Shaping a Minibinder to an IclR-ED Domain

A phenylalanine on the last helix of the target, an IclR-ED domain-containing protein from Enterobacteriaceae, marks one end of the binding site. The starting design, a 64-residue minibinder, lays its third helix against that ring, pairs its second strand with a target strand, and rests its first helix near the target's amino terminus. Every structure and outcome here is computed, and none has been measured.

Target sequence: MHCTSLGRMLLTDVSRSEFEQLFPDERLPGNAPGQLYDREALWQMVQQDKARGYVIGESFYRHGISSIVYPVFNRSGRVAAVVSILVPSDEIPQSDRERLQNDVSMAADKISGFLGYLSQAS

Starting binder sequence: MLSELARFARRRGLDAELELVRRRNGREYRLTLHFTRELWRELSRNGDLEDEIAREMRRAFRNL

Folding the sequences together gives this model.
Amino acid sequence: MHCTSLGRMLLTDVSRSEFEQLFPDERLPGNAPGQLYDREALWQMVQQDKARGYVIGESFYRHGISSIVYPVFNRSGRVAAVVSILVPSDEIPQSDRERLQNDVSMAADKISGFLGYLSQAS
Amino acid sequence: MLSELARFARRRGLDAELELVRRRNGREYRLTLHFTRELWRELSRNGDLEDEIAREMRRAFRNL
Repeated sequence: MHCTSLGRMLLTDVSRSEFEQLFPDERLPGNAPGQLYDREALWQMVQQDKARGYVIGESFYRHGISSIVYPVFNRSGRVAAVVSILVPSDEIPQSDRERLQNDVSMAADKISGFLGYLSQAS
Repeated sequence: MLSELARFARRRGLDAELELVRRRNGREYRLTLHFTRELWRELSRNGDLEDEIAREMRRAFRNL
């Protein structure tokens, strides 16, 4: 399920204060039953995603499917939409994956431009 | 942690989506644009903007 990748991307747009309101406990349920996860590790992951500018996640419920998520920014630099592509992660050549990623990133950038966003990567 | 992230994504109110599906070489690809509530309201007032976004999504998907 790619909802976790969408959630990770959307979290890149929240302040630390809002993050603490969303996750008030210092320990979160982990990936395994009964396992607890440090909220600060989630925050660090979100900051890494924000710096990288995209999220790649594996589908929780469908083996061999990856999600690749790019943000669409509005004029204010806030996340106004997310573009995602679901791809077979184990069955395509690396060069094809890189091409897919580049094409999706370009689409996200062009749509951000339609919304008035000025890219900082220029 | 996965259920909390999914819950957050639902609460954020991604209200609308455009989705394109293609089979290529026996593989299925899905390209989806999920709008925040704020953008969805703007698109409801500006059909030309919605059309431009949809056109770009279709063009990008053709190249995949």

Edits are always to the binder, and each mutant is made from, and compared with, the best design so far.

Mutant 1. The edits are Ala9→Ile in the first helix and Phe35→Trp in the second strand. Ala9 grazes target Cys3, Leu6, Gly7 and Leu10, while Phe35 brushes target Ala80 and Ala81. Predicted binding is about the same, and the starting design stays. Ile9 reaches target Gly7, but Trp35 remains peripheral, so the extra bulk seems to find little to hold.

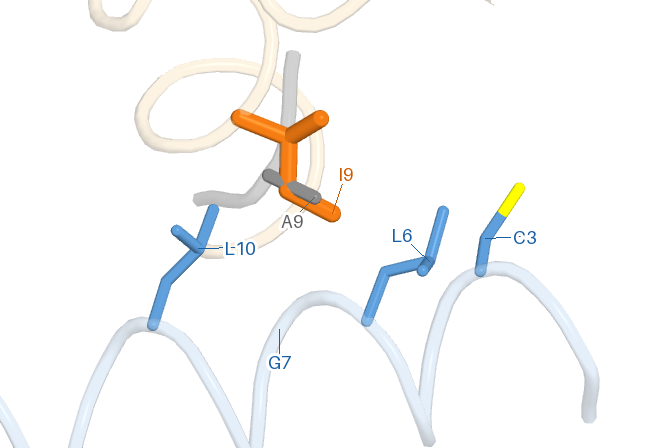
Ala9→Ile near target Cys3, Leu6, Gly7 and Leu10, with the old side chain gray, the new one orange and target residues blue. These views use one predicted model apiece and draw its polar contacts as dashes; a bond that most other predictions lack is treated as absent in the text.

Mutant 2. Leu33→Ile and His34→Tyr alter neighbors in the second strand. Leu33 lies against target Ala81 and Val83; His34 touches target Leu6 and Val82 and pairs with the Val82 backbone. The mutant is a better predicted binder, and both edits are carried forward. Ile33 keeps the same partners, Tyr34 adds a hydrogen bond to target His2, and binder Met57 now meets target Val83. Isoleucine's preference for strands and tyrosine's longer reach may both help, but their shares cannot be separated.

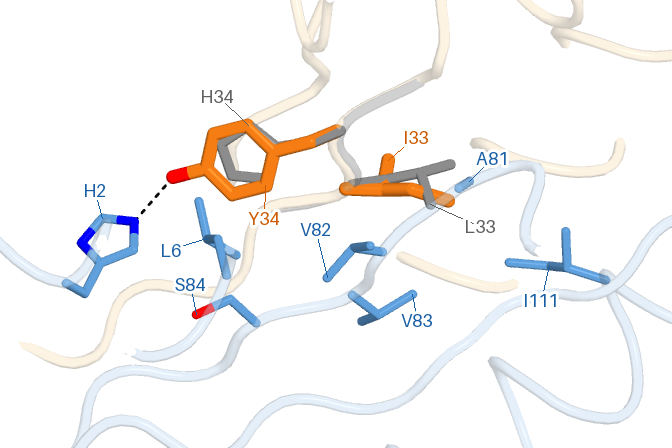
His34→Tyr and Leu33→Ile with target His2, Leu6, Ala81 to Ser84, and Ile111.

Mutant 3. Arg12→Asp is paired with Thr36→Val. Arg12, in the first helix, leans on target Leu10; Thr36, just beyond the second strand, hydrogen-bonds to the backbone of target Ala80. The calculation disfavors this pair, and it is dropped. Asp12 hardly reaches target Leu10, and Val36 keeps the backbone pairing but has no hydroxyl for a second bond. Shortening residue 12 and placing a negative charge near target Asp13 could explain the decline.

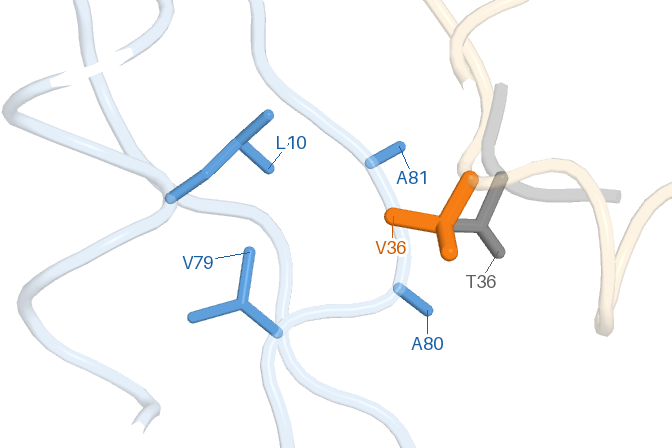
Thr36→Val with target Leu10, Val79, Ala80 and Ala81.

Mutant 4. Tyr34→Asp replaces the ring that meets target His2 and Leu6, and Ala60→Met enlarges a third-helix residue that skims target Asp103 and Ala107. The modelled interaction is essentially unchanged, so neither is kept. Asp34 retains only its backbone pairing, while Met60 spreads across target Asp103, Val104 and Ala107. A gain may offset a loss, or neither side chain may matter much.

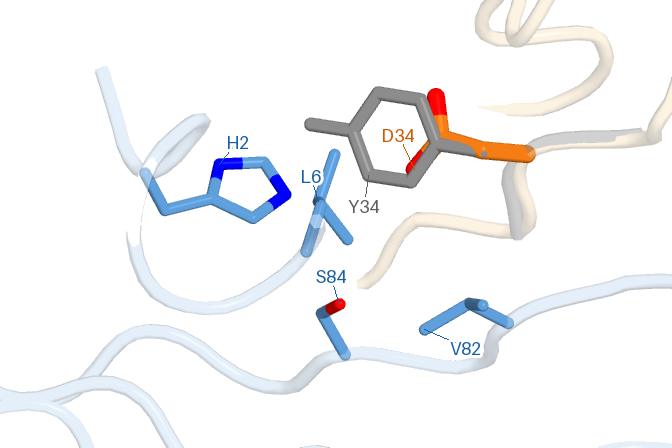
Tyr34→Asp with target His2, Leu6, Val82 and Ser84.

Mutant 5. The edits are Tyr29→Phe and Arg59→Tyr. Tyr29, in the second strand, covers target Val87, Pro88 and Leu100, and Arg59, in the third helix, sits near the like charge of target Lys110. The calculation shows no preference, and the best design so far stands. Phe29 trades target Leu100 for Ile92, and Tyr59 finds no lasting partner. The hydroxyl at 29 appears dispensable, and removing the possible repulsion brings no evident benefit.

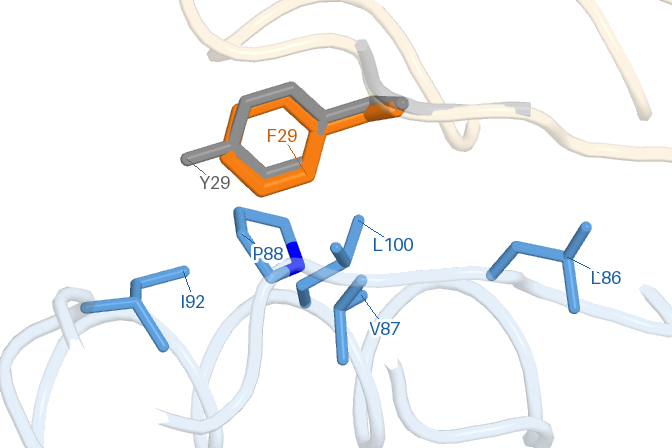
Tyr29→Phe with target Leu86, Val87, Pro88, Ile92 and Leu100.

Mutant 6. Leu14→Met and Leu31→Gln replace a leucine in each strand. Leu14 contacts target Leu6 and Leu10, and Leu31 contacts target Ile85 and Val104. The result is expected to be a weaker binder and is set aside. Met14 loses target Leu6, and Gln31 only grazes target Ser84 and Ile85. A polar amide probably suits this hydrophobic patch poorly, though either edit could contribute.

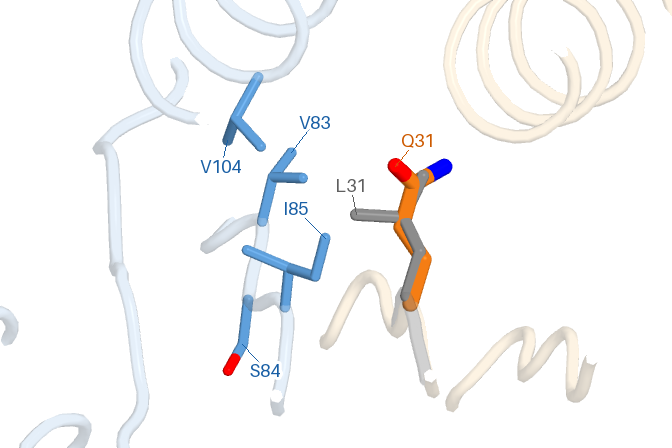
Leu31→Gln with target Val83, Ser84, Ile85 and Val104.

Mutant 7. Leu31→Ile and Ile33→Val change two residues on one face of the second strand, the first touching target Ile85 and Val104, the second target Ala81 and Val83. The modelled interaction gets weaker, and both are rejected. Ile31 no longer reaches target Val104, and Val33 lets go of target Ala81. Both remain hydrophobic, which suggests that shape and reach matter too.

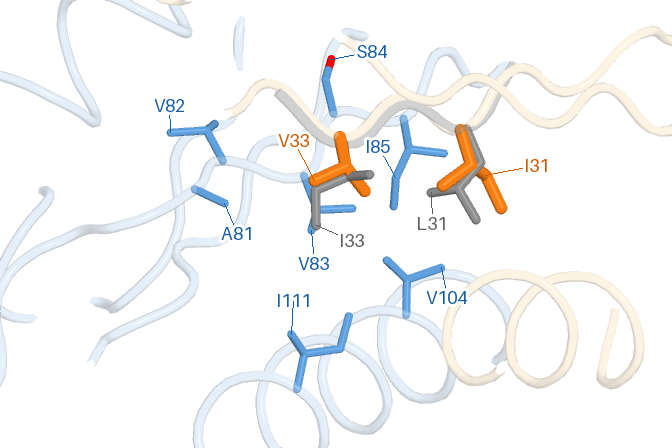
Ile33→Val and Leu31→Ile with target Ala81 to Ile85, Val104 and Ile111.

Mutant 8. Met1→Trp accompanies Thr32→Gln. Met1 pairs with the backbone of target Pro29 and touches target Leu42, while Thr32 pairs with the backbone of target Ser84. Together the edits are predicted to destabilize the complex, and they are discarded. Both backbone bonds survive, Trp1 adds target Phe23, Leu28 and Tyr37, and binder Phe8 slips off target Gly7. The bulky ring may displace the first helix, but the contacts give no clear explanation.

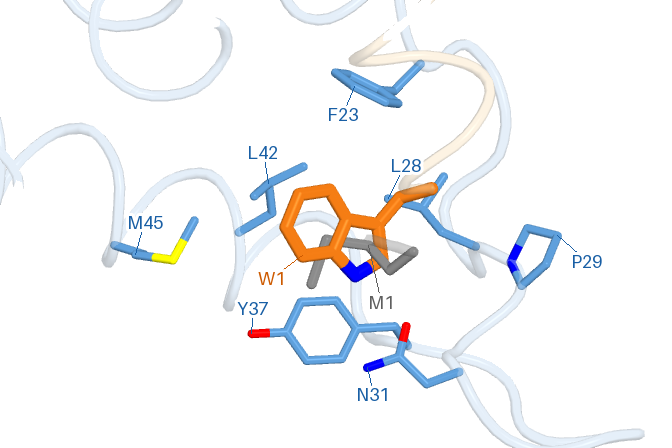
Met1→Trp with target Phe23, Leu28, Pro29, Asn31, Tyr37, Leu42 and Met45.

Mutant 9. Leu2→Ser replaces a first-helix residue touching target Thr4 and Phe60, and Leu43→Val trims a second-helix residue with no regular target partner. The predicted affinity holds level, and the edits are not retained. Ser2 just brushes target Thr4, and Val43 stays out of the interface. The packing of Leu2 therefore seems to contribute little.

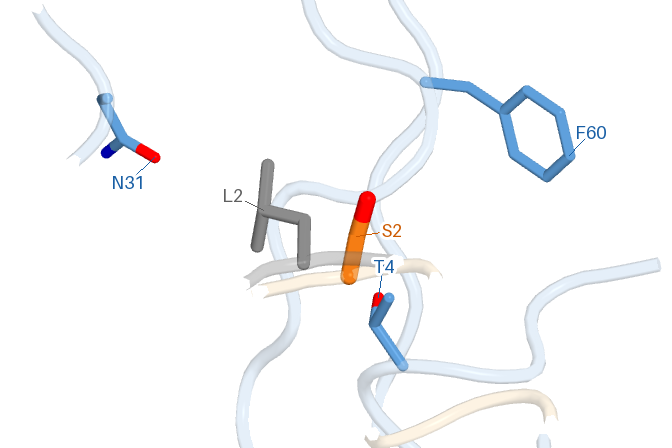
Leu2→Ser with target Thr4, Asn31 and Phe60.

Mutant 10. The edits are Ile33→Gln and Glu56→Met. Ile33 rests on target Ala81 and Val83, and Glu56, in the third helix, lies along target Lys110, Ile111 and Phe114. This mutant is a far poorer predicted binder and is abandoned. No reliable binding arrangement emerges, so new contacts cannot be assigned. Burying an amide at 33 or removing the acid beside target Lys110 could be responsible.

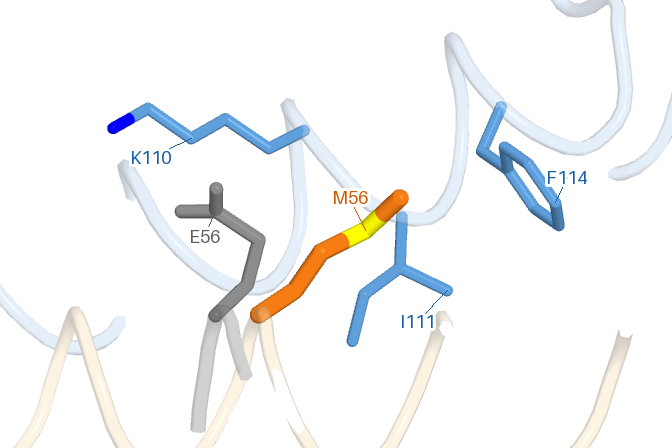
Glu56→Met with target Lys110, Ile111 and Phe114.

Mutant 11. Leu31→Met alters the contact with target Ile85 and Val104, and Arg59→Gln removes the positive charge near target Lys110. The pair is disfavored by the calculation and goes no further. Met31 exchanges target Ile85 for Val83, binder Met57 loses target Val83 and Ile111, and Gln59 makes no stable contact. Since mutant 5 tolerated losing Arg59, suspicion falls on Met31, which may disturb the neighboring packing.

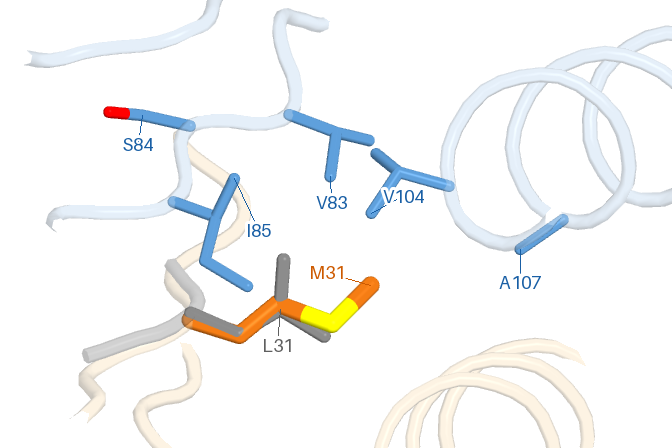
Leu31→Met with target Val83, Ser84, Ile85, Val104 and Ala107.

Mutant 12. Leu5→Lys comes with Arg27→Ile. Leu5, in the first helix, touches target Thr4 and Leu11; Arg27, in the second strand, lies on target Pro88 and forms a salt bridge with target Glu91. Modelled binding neither rises nor falls appreciably, and the best design so far remains. Lys5 makes only glancing contact, while Ile27 meets target Pro88, Glu91 and Ile92. Hydrophobic contact may substitute for the salt bridge.

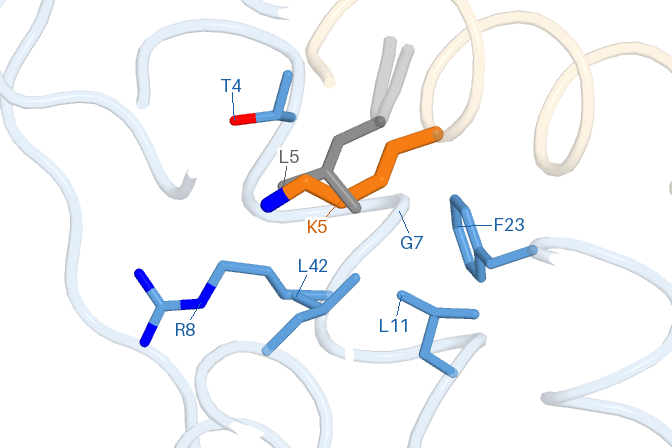
Leu5→Lys with target Thr4, Gly7, Arg8, Leu11, Phe23 and Leu42.

Mutant 13. Glu4→Asp and Glu28→Ile change a first-helix residue skirting target Phe23 and Pro29 and a second-strand residue skirting target Leu86 and Pro88. The calculation is indifferent, and neither is adopted. Asp4 settles against target Phe23, while Ile28 stays marginal. Both positions probably lie too near the rim to count for much.

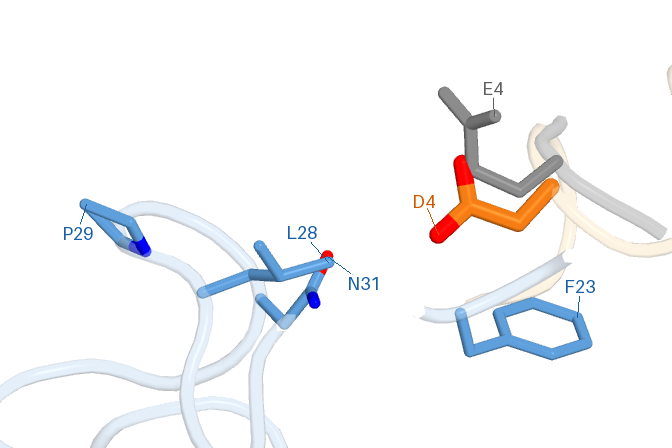
Glu4→Asp with target Phe23, Leu28, Pro29 and Asn31.

Mutant 14. Arg27→Lys, at the salt bridge to target Glu91, is combined with Thr36→Val, at the hydrogen bonds to target Ala80. This is an equally good predicted binder, and it does not displace the best design so far. Lys27 preserves the salt bridge, and Val36 again keeps only the backbone-to-backbone bond. Because valine is tolerated here, Arg12→Asp becomes the likelier cause of the decline in mutant 3.

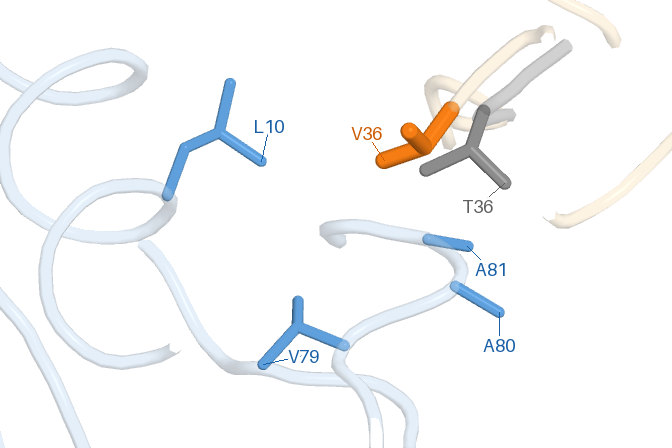
Thr36→Val beside target Leu10, Val79, Ala80 and Ala81.

Mutant 15. The edits are Phe8→Tyr and Glu52→Ala. Phe8, in the first helix, sits among target Gly7, Leu10, Leu11 and Leu22, and Glu52, in the third, lies against target Phe114. The modelled interaction gets stronger, and both edits are carried forward. Tyr8 keeps the three leucines and Ala52 still touches target Phe114. Binder Glu56 gains a salt bridge to target Lys110, and binder Arg12 a hydrogen bond to the backbone of target Val79. Removing an acid from a hydrophobic surface may help, although neither edit is tested alone.

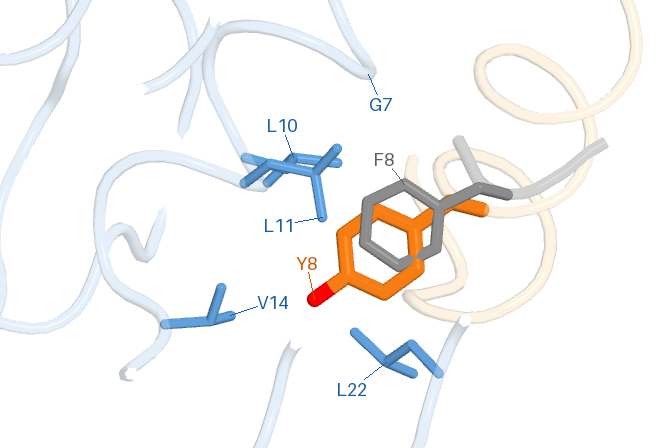
Phe8→Tyr with target Gly7, Leu10, Leu11, Val14 and Leu22.

Mutant 16. Leu5→Pro and Arg30→Pro put prolines in the first helix and second strand. Leu5 contacts target Thr4, Gly7, Arg8 and Leu11, and Arg30 pairs with target Leu86. A weaker binder is expected, so the edits are dropped. Both prolines keep these contacts, and Pro5 adds target Leu42, but binder Arg27 leaves target Pro88 and binder Glu56 loses its salt bridge. Proline's rigid ring and missing amide hydrogen may strain the backbone enough to shift distant contacts.

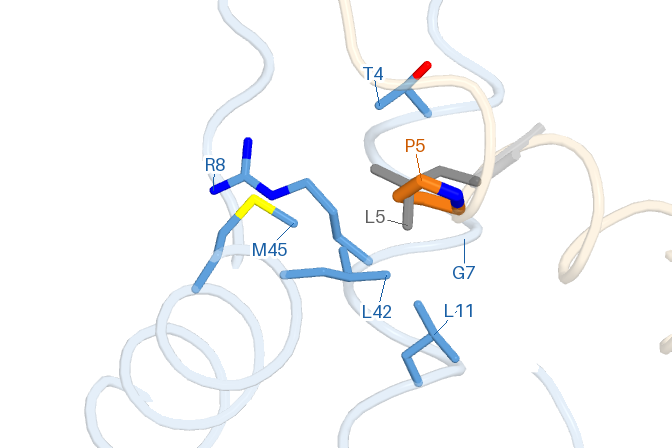
Leu5→Pro with target Thr4, Gly7, Arg8, Leu11, Leu42 and Met45.

Mutant 17. Thr32→Glu changes the residue paired with target Ser84, and Leu64→Ile the terminal residue touching target Leu100. Predicted binding stays much as it was, and neither edit is kept. Glu32 adds a hydrogen bond to target His2 and contact with target Leu86, while Ile64 keeps its partner. The new bond may merely repay the cost of shedding water.

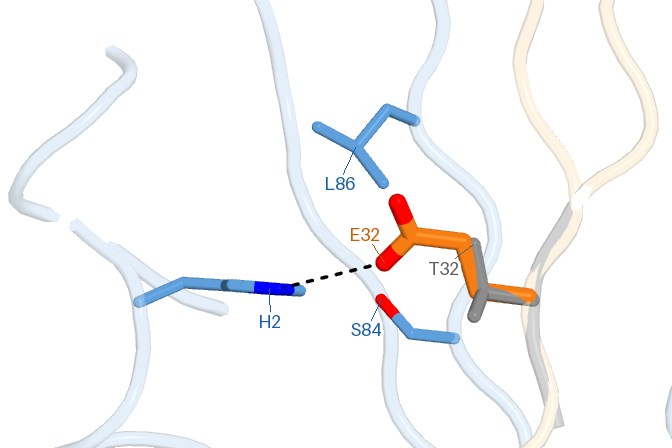
Thr32→Glu with target His2, Ser84 and Leu86.

Mutant 18. Leu2→Ser is paired with Thr32→Ser. Leu2 now touches target Thr4 and Asn31, and Thr32 pairs with target Ser84. The calculation again finds little difference, leaving the best design so far in place. Ser2 hydrogen-bonds to target Asn31, and Ser32 preserves the pairing, suggesting that position 32 contributes mainly through its backbone.

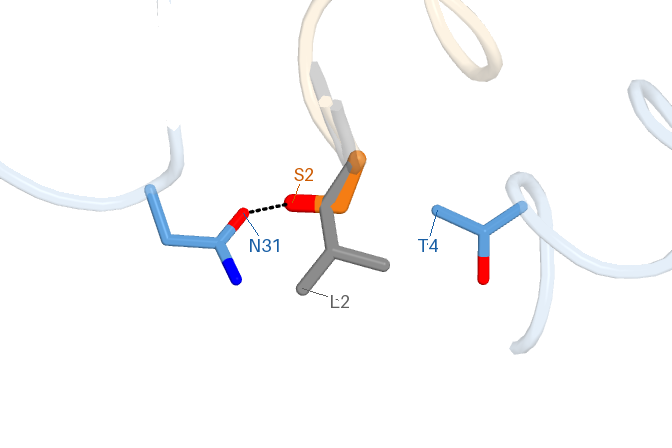
Leu2→Ser with target Thr4 and Asn31.

The best design overall is mutant 15, carrying Phe8→Tyr, Leu33→Ile, His34→Tyr and Glu52→Ala. It is a far better predicted binder than the starting design, and its interface is modelled with confidence.

Final binder sequence: MLSELARYARRRGLDAELELVRRRNGREYRLTIYFTRELWRELSRNGDLEDAIAREMRRAFRNL

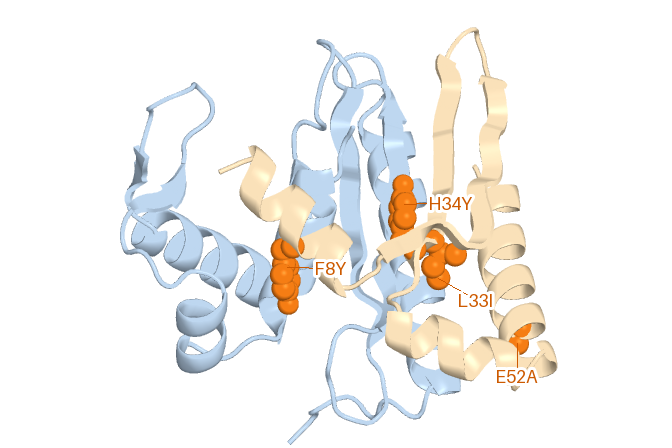
The whole final complex, with the target pale blue, the binder pale orange and side chains that differ from the start as orange spheres.

For this target, the predictions favor a strand that pairs through binder residues 30, 32, 34 and 36 with target Leu86, Ser84, Val82 and Ala80. Between those backbone bonds they favor well-fitted hydrophobic side chains: leucine at 31 against target Ile85 and Val104, and isoleucine at 33 against target Ala81 and Val83. Aromatic rings suit position 29, over target Val87 and Pro88, and position 8, among target Leu10, Leu11 and Leu22; tyrosine at 34 belongs to a favored pair but may not be essential. The third helix does best with a hydrophobic face toward target Ile111 and Phe114, including alanine at 52, and with glutamate at 56 beside target Lys110.

Positions 2, 4, 27, 28 and 32 appear permissive. The predictions argue against replacing Leu31, making residue 33 smaller or polar, and introducing aspartate at 12, tryptophan at 1 or prolines at 5 and 30. Each of these cautions is an inference from edits made in pairs.